The target, a lipocalin-like domain-containing protein from the Bacteroidota/Chlorobiota group: MRRTLAFSLLSLFFLAGCSKDESNPVNPQPETPSVYAGSWKDSVMSGSGLEYAIITYTGSGTNASLAGPGYLKFRKLGTSSTTIERNLNPMGLVRNDSLILTFSSANDDEWQFKGKINSTTGRVDGELKMRFKSYPFVADTTYKMNMSLKKQ

The starting design, an 84-residue minibinder: DAALEERLMRQLRHASQVGRIFGGNDQRFNRRLAELFTRLAEGDKSAAREIIEIIRQQEAAKPVNRAEHDILKRTYDEVDRAAQ

The site is mostly a face of the target's strands, where hydrophobic Met91, Leu93 and Ile100 lie alongside charged Arg95, Glu110 and Lys114, bordered by loops carrying Asn89 and Ser104. The binder meets it mainly with its first two helices. All structures and binding outcomes here are computed predictions, and none comes from an assay. Each variant is compared with the reference, the best design so far, which is initially the starting design.

Is predicted binding better after E5M? No, it is worse. The binder's Glu5, in helix 1, lies against the target's Ile100 and forms a salt bridge with its Lys114. Methionine cannot supply that charge, a possible reason why the variant cannot be placed with confidence.

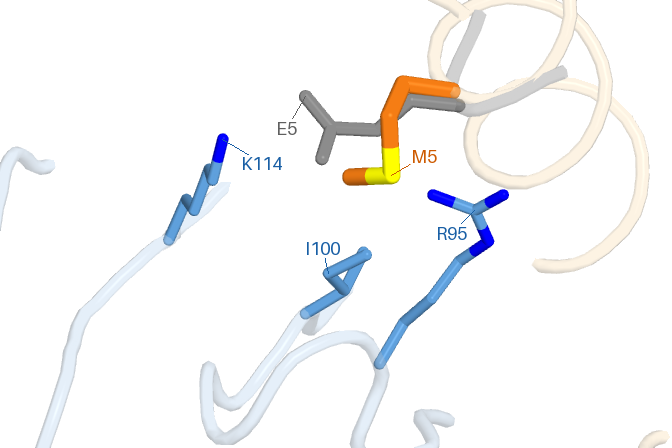
E5M near target Arg95, Ile100 and Lys114, overlaid on the earlier pose, with the old side chain gray, the new one orange and target residues blue. These views use one predicted model apiece and draw its polar contacts as dashes; only those that persist from model to model count as bonds in the text.

Would L12Q hurt the binder's grip? Yes, it is expected to weaken binding. Leu12 of binder helix 1 rests on the target's Met91, Gly92 and Leu93. A polar amide probably suits this greasy patch poorly, and the variant's position on the target is uncertain.

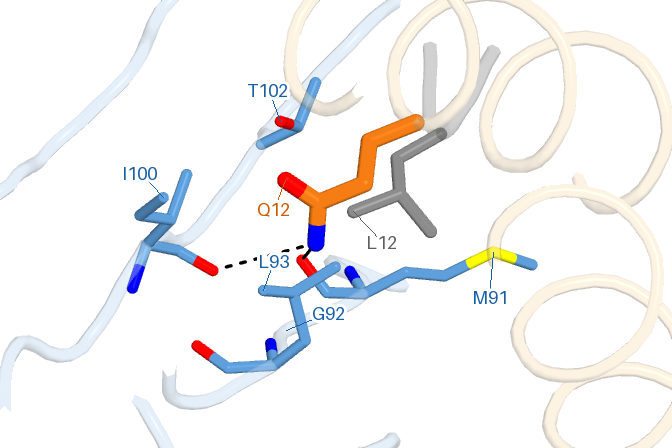
L12Q with target Met91, Gly92 and Leu93.

Would R20T disrupt binding? No, it is predicted to enhance it. The binder's Arg20, in helix 1, only grazes the target's Asn89, Ser104 and Ser105, whereas threonine hydrogen-bonds to the Ser104 backbone. A short polar side chain seems to fit this loop better. The variant becomes the reference.

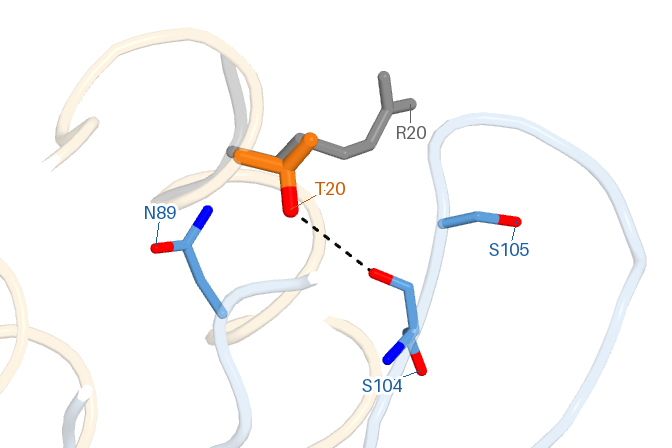
R20T with target Asn89, Ser104 and Ser105.

Is the Q27L variant a stronger or weaker binder? Stronger, as modelled, so the mutation joins R20T in the reference. In binder helix 2, Gln27 hydrogen-bonds to the target's Ser60. Leucine gives that up and merely brushes target Ser60, Ala67 and Gly68, so the contacts do not explain the gain.

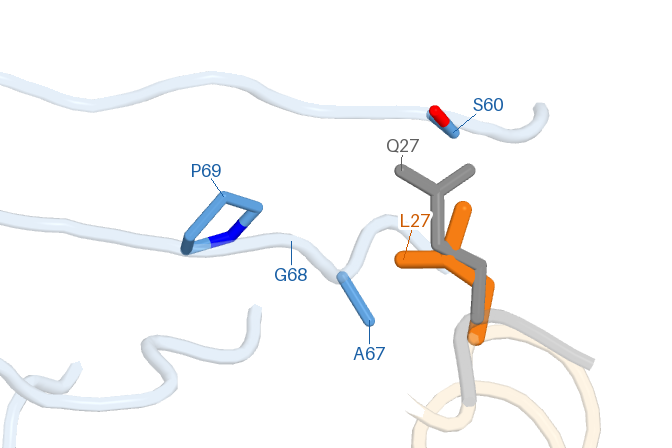
Q27L with target Ser60, Ala67 and Gly68.

Is E68R a neutral change? No, it is predicted to be detrimental. The binder's Glu68, in helix 4, hardly reaches the target's Ala106, and arginine makes no lasting contact. The charge reversal may matter, but the contacts show no clear cause.

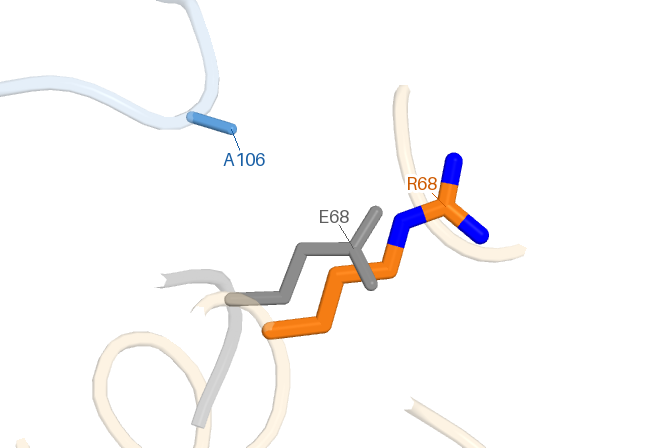
E68R with target Ala106.

Does Q17M make a better or a worse binder? A worse one, by prediction. Gln17 of binder helix 1 leans on the target's Ser104 and hydrogen-bonds to its Asn107 backbone. Methionine keeps only the Ser104 contact. The lost bond apparently outweighs a new salt bridge between binder Glu5 and target Arg95.

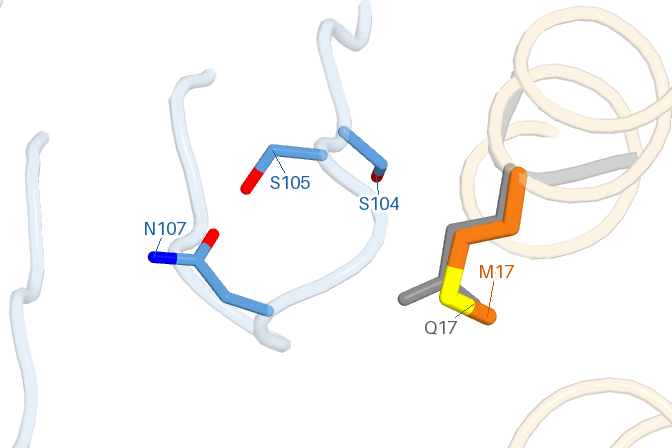
Q17M with target Ser104, Ser105 and Asn107.

Is predicted binding better after S16Y? No, it is far worse. The binder's Ser16, in helix 1, sits against the target's Ser104 and hydrogen-bonds to the backbones of both that residue and Asn89. An aromatic ring is probably too large here, and no reliable pose emerges.

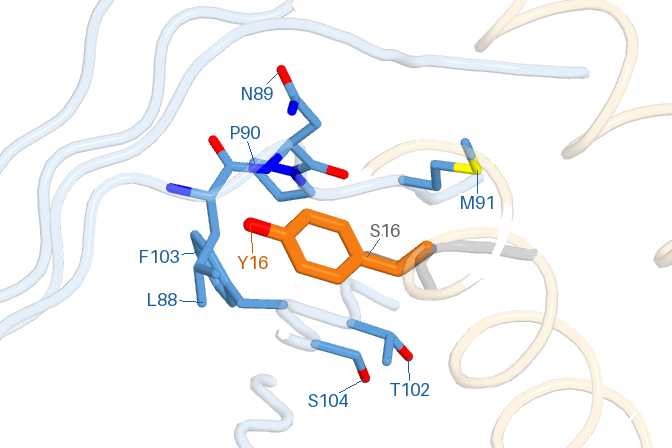
S16Y overlaid on the earlier pose, with target Asn89, Met91 and Ser104.

Would N30S hurt the binder's grip? Yes, predicted binding weakens sharply. Asn30 of binder helix 2 nestles against the target's Met91, while the shorter serine only skims Met91 and Ala67. Binder Gly19 gains a backbone hydrogen bond to target Asn89, but binder Arg31 leaves target Ala67. A snug fit against Met91 may be what is missing.

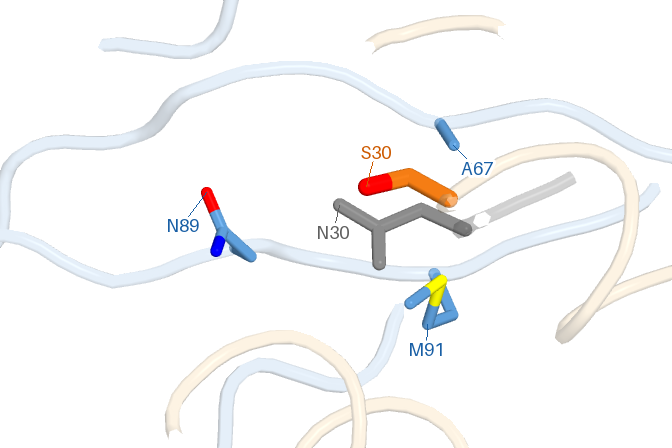
N30S with target Ala67, Asn89 and Met91.

Would S16I disrupt binding? Yes, severely, in the prediction, which finds no dependable placement. Isoleucine lacks the hydroxyl that binder Ser16 offers the target's backbone at Asn89 and Ser104. Together with the tyrosine result, this suggests a tight, polar spot.

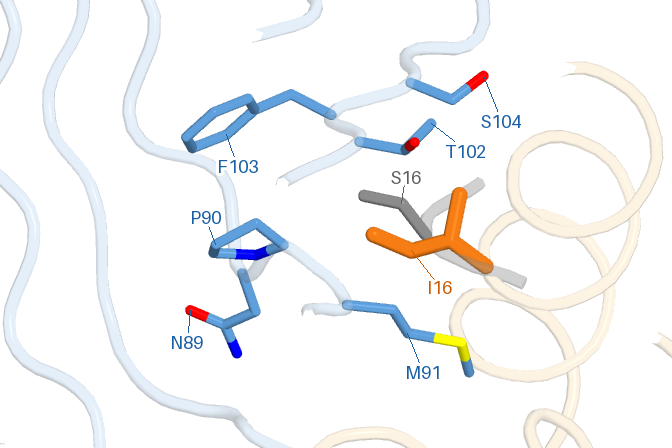
S16I with target Asn89, Met91 and Ser104.

Is the Q17Y variant stronger or weaker than the reference? Weaker, as computed. Tyrosine still meets the target's Ser104, but trades glutamine's bond to the Asn107 backbone for one to target Asp108, and binder Glu5 slips off target Ile100. Both replacements at position 17 lose the Asn107 bond, which hints at its value.

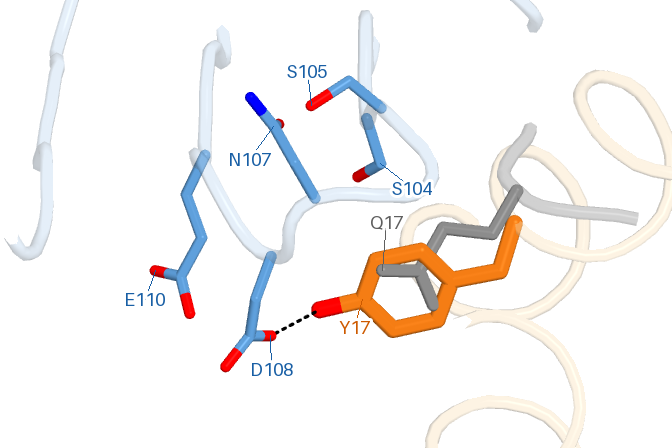
Q17Y with target Ser104, Asn107 and Asp108.

Is T20R a neutral change? No, predicted binding suffers. The restored arginine lies along the target's Ser105 and Ala106 without threonine's hydrogen bond to the Ser104 backbone. Binder Arg13 gains a backbone hydrogen bond to that serine, which does not appear to compensate.

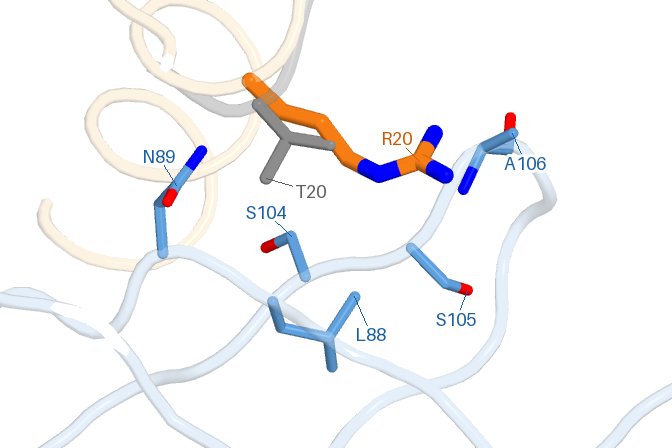
T20R with target Ser104, Ser105 and Ala106.

Does A34G make a better or a worse binder? Neither; predicted binding stays comparable, and the reference stands. Ala34 of binder helix 2 touches the target's Met91, which glycine scarcely reaches. Binder Leu12 loses target Gly92, while binder Arg31 gains hydrogen bonds to target Ser65, so the changes may cancel.

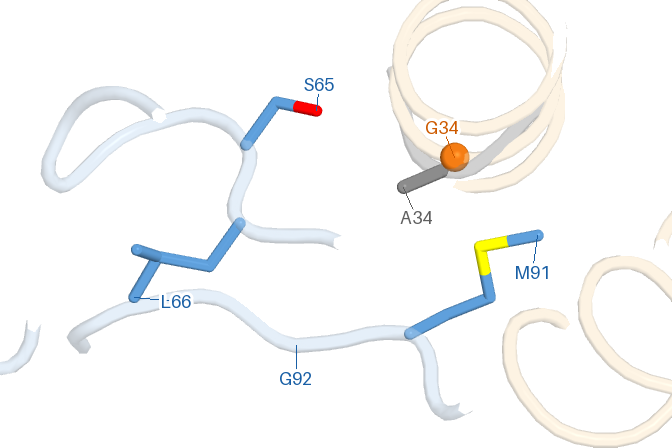
A34G with target Ser65 and Met91.

Is predicted binding better after E5T? No, it is much worse, and the pose is uncertain. Threonine is polar, but short and uncharged, so it cannot reproduce the salt bridge from binder Glu5 to the target's Lys114. Polarity alone seems insufficient.

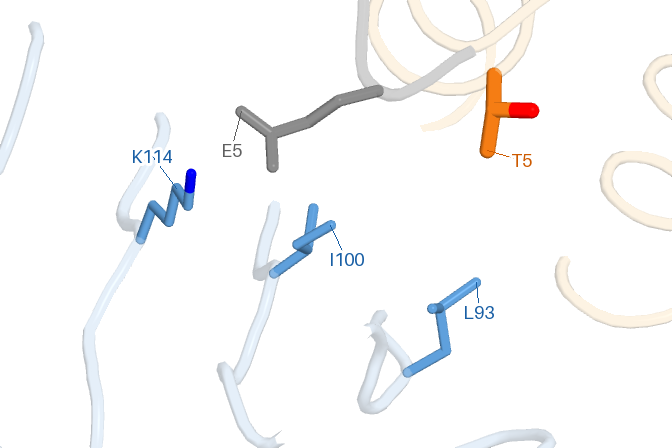
E5T overlaid on the earlier pose, with target Ile100 and Lys114.

Would N30Q hurt the binder's grip? Yes, it is expected to weaken binding greatly. Glutamine still lies on the target's Met91, but contacts shift along binder helix 1. There Ser16 swaps the backbone of target Asn89 for that of Thr102, Met9 and Ala15 gain contacts, and Glu5 and Leu12 lose some. The extra methylene may displace the binder, though these shifts alone do not explain the size of the loss.

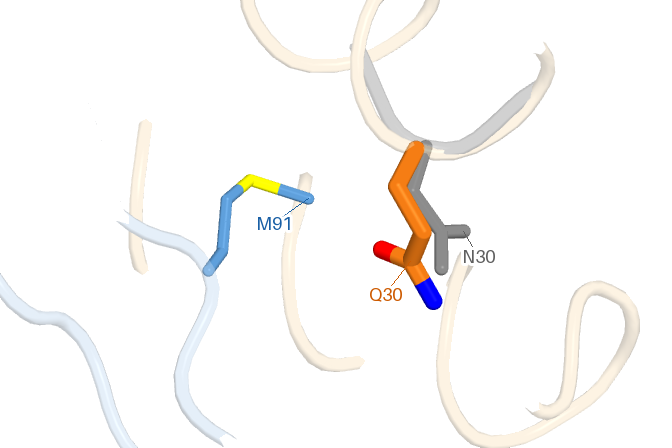
N30Q with target Met91, the old binder overlaid on the new pose.

Would N30E disrupt binding? Yes, the predicted disruption is large, leaving no trustworthy pose. Glutamate is longer than the binder's Asn30 and would bring a charge beside the target's hydrophobic Met91. Since shorter and longer replacements both fare poorly, asparagine's particular size and shape probably matter.

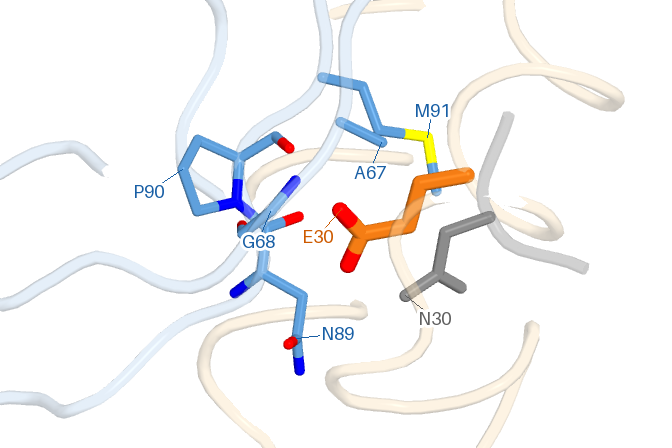
N30E overlaid on the earlier pose, with target Ala67, Asn89 and Met91.

Is the A34V variant a stronger or weaker binder? Far stronger, as modelled, and it becomes the reference. Where alanine touches only the target's Met91, valine also reaches its Ser65 and Leu93, plausibly filling spare room with nonpolar surface. Binder Met9, Leu27 and Arg31 gain contacts too. The improvement comes even though binder Glu5 leaves target Ile100, Leu12 leaves target Gly92, and Ser16 loses its bond to target Asn89.

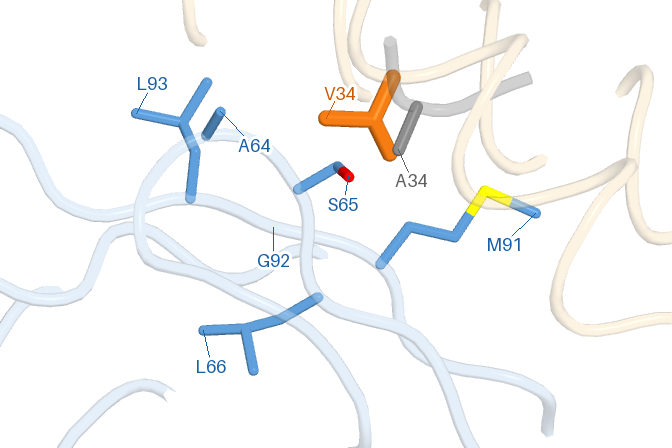
A34V with target Ser65, Met91 and Leu93.

Is L12A a neutral change? No, it is computed to be detrimental. Binder Leu12 now rests on the target's Leu93, whereas alanine makes only glancing contact with Leu93 and Thr102. Binder Leu8 and Thr38 also lose Leu93, with Leu8 meeting target Arg95 instead. Leucine's bulk seems to hold this hydrophobic cluster together.

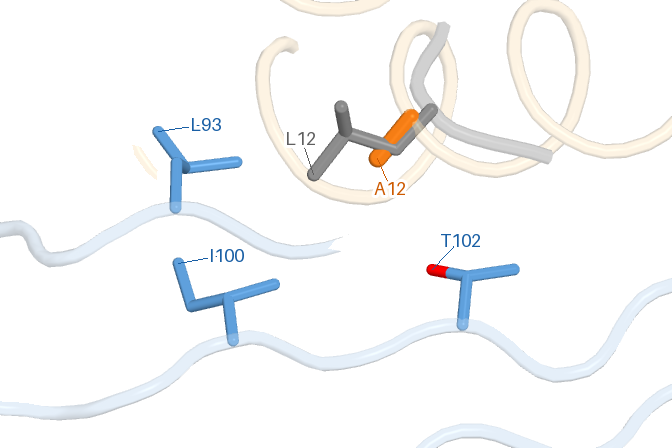
L12A with target Leu93, Ile100 and Thr102.

Does E5Y make a better or a worse binder? A much worse one, by prediction, with no settled placement. Tyrosine puts an uncharged ring where binder Glu5 pairs with the target's Lys114. Like methionine and threonine, it removes the negative charge, the likeliest shared cause.

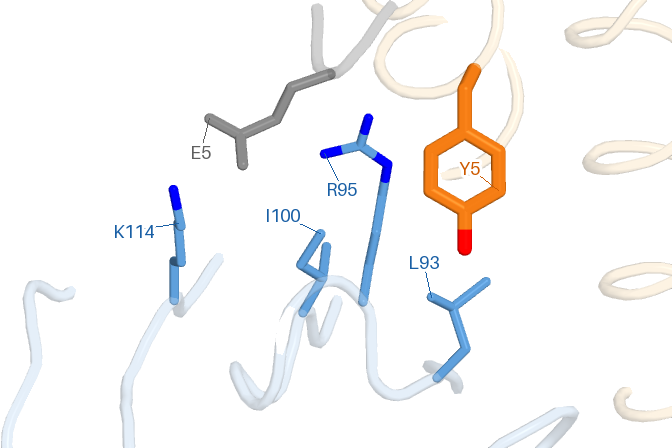
E5Y overlaid on the earlier pose, with target Arg95, Ile100 and Lys114.

Is predicted binding better after L27A? No, it is about unchanged, so the reference keeps leucine. Both side chains contact the target's Ala67, suggesting that leucine's bulk is dispensable. Nearby, binder Arg31 exchanges its salt bridge with target Glu31 and its bonds to target Ser65 for contacts with target Ser60 and Leu66.

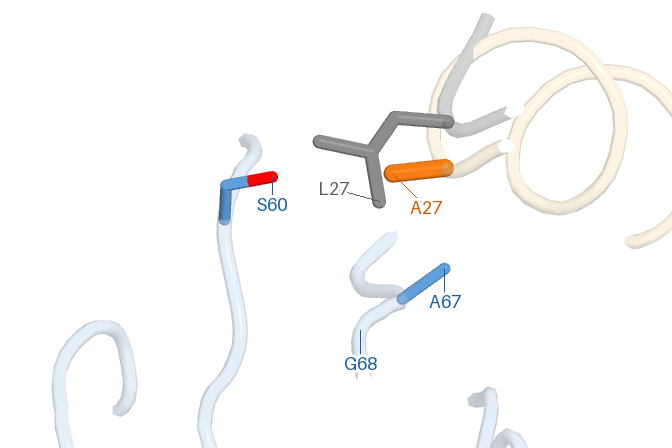
L27A with target Ser60, Ala67 and Gly68.

The best design overall carries R20T, Q27L and A34V. It has a confidently modelled interface and is predicted to bind far better than the starting design.

Its sequence: DAALEERLMRQLRHASQVGTIFGGNDLRFNRRLVELFTRLAEGDKSAAREIIEIIRQQEAAKPVNRAEHDILKRTYDEVDRAAQ

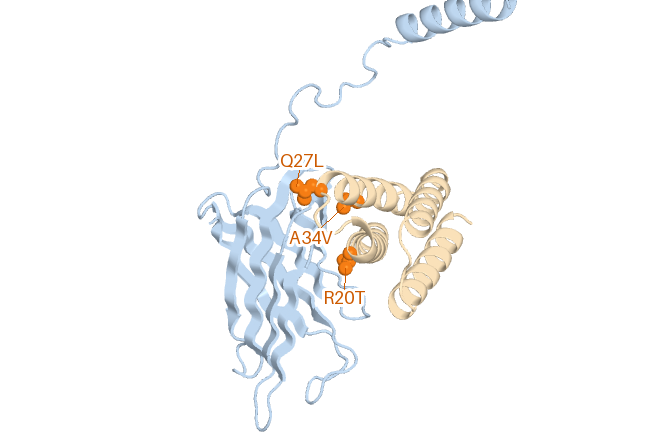
The final complex, with the target pale blue, the binder pale orange and the side chains that differ from the start as orange spheres.

Against this target, the predictions favor a well-filled hydrophobic center with specific polar contacts around it. Over the target's Met91 and Leu93, they favor leucine at binder position 12, valine at 34 and asparagine at 30. Along the target's loop from Ser104 to Asn107, they favor side chains that hydrogen-bond to the backbone: serine at binder position 16, glutamine at 17 and threonine at 20. Binder position 5 appears to need an acid facing the target's Lys114. Position 27 accepts either leucine or alanine. The binder's Arg13 and Arg31 also form salt bridges in the final model, but neither is tested by mutation.

The predictions argue against removing the charge at binder position 5, shrinking 12 or making it polar, adding bulk at 16, and resizing 30. They also disfavor methionine or tyrosine at 17 and arginine at 20 or 68.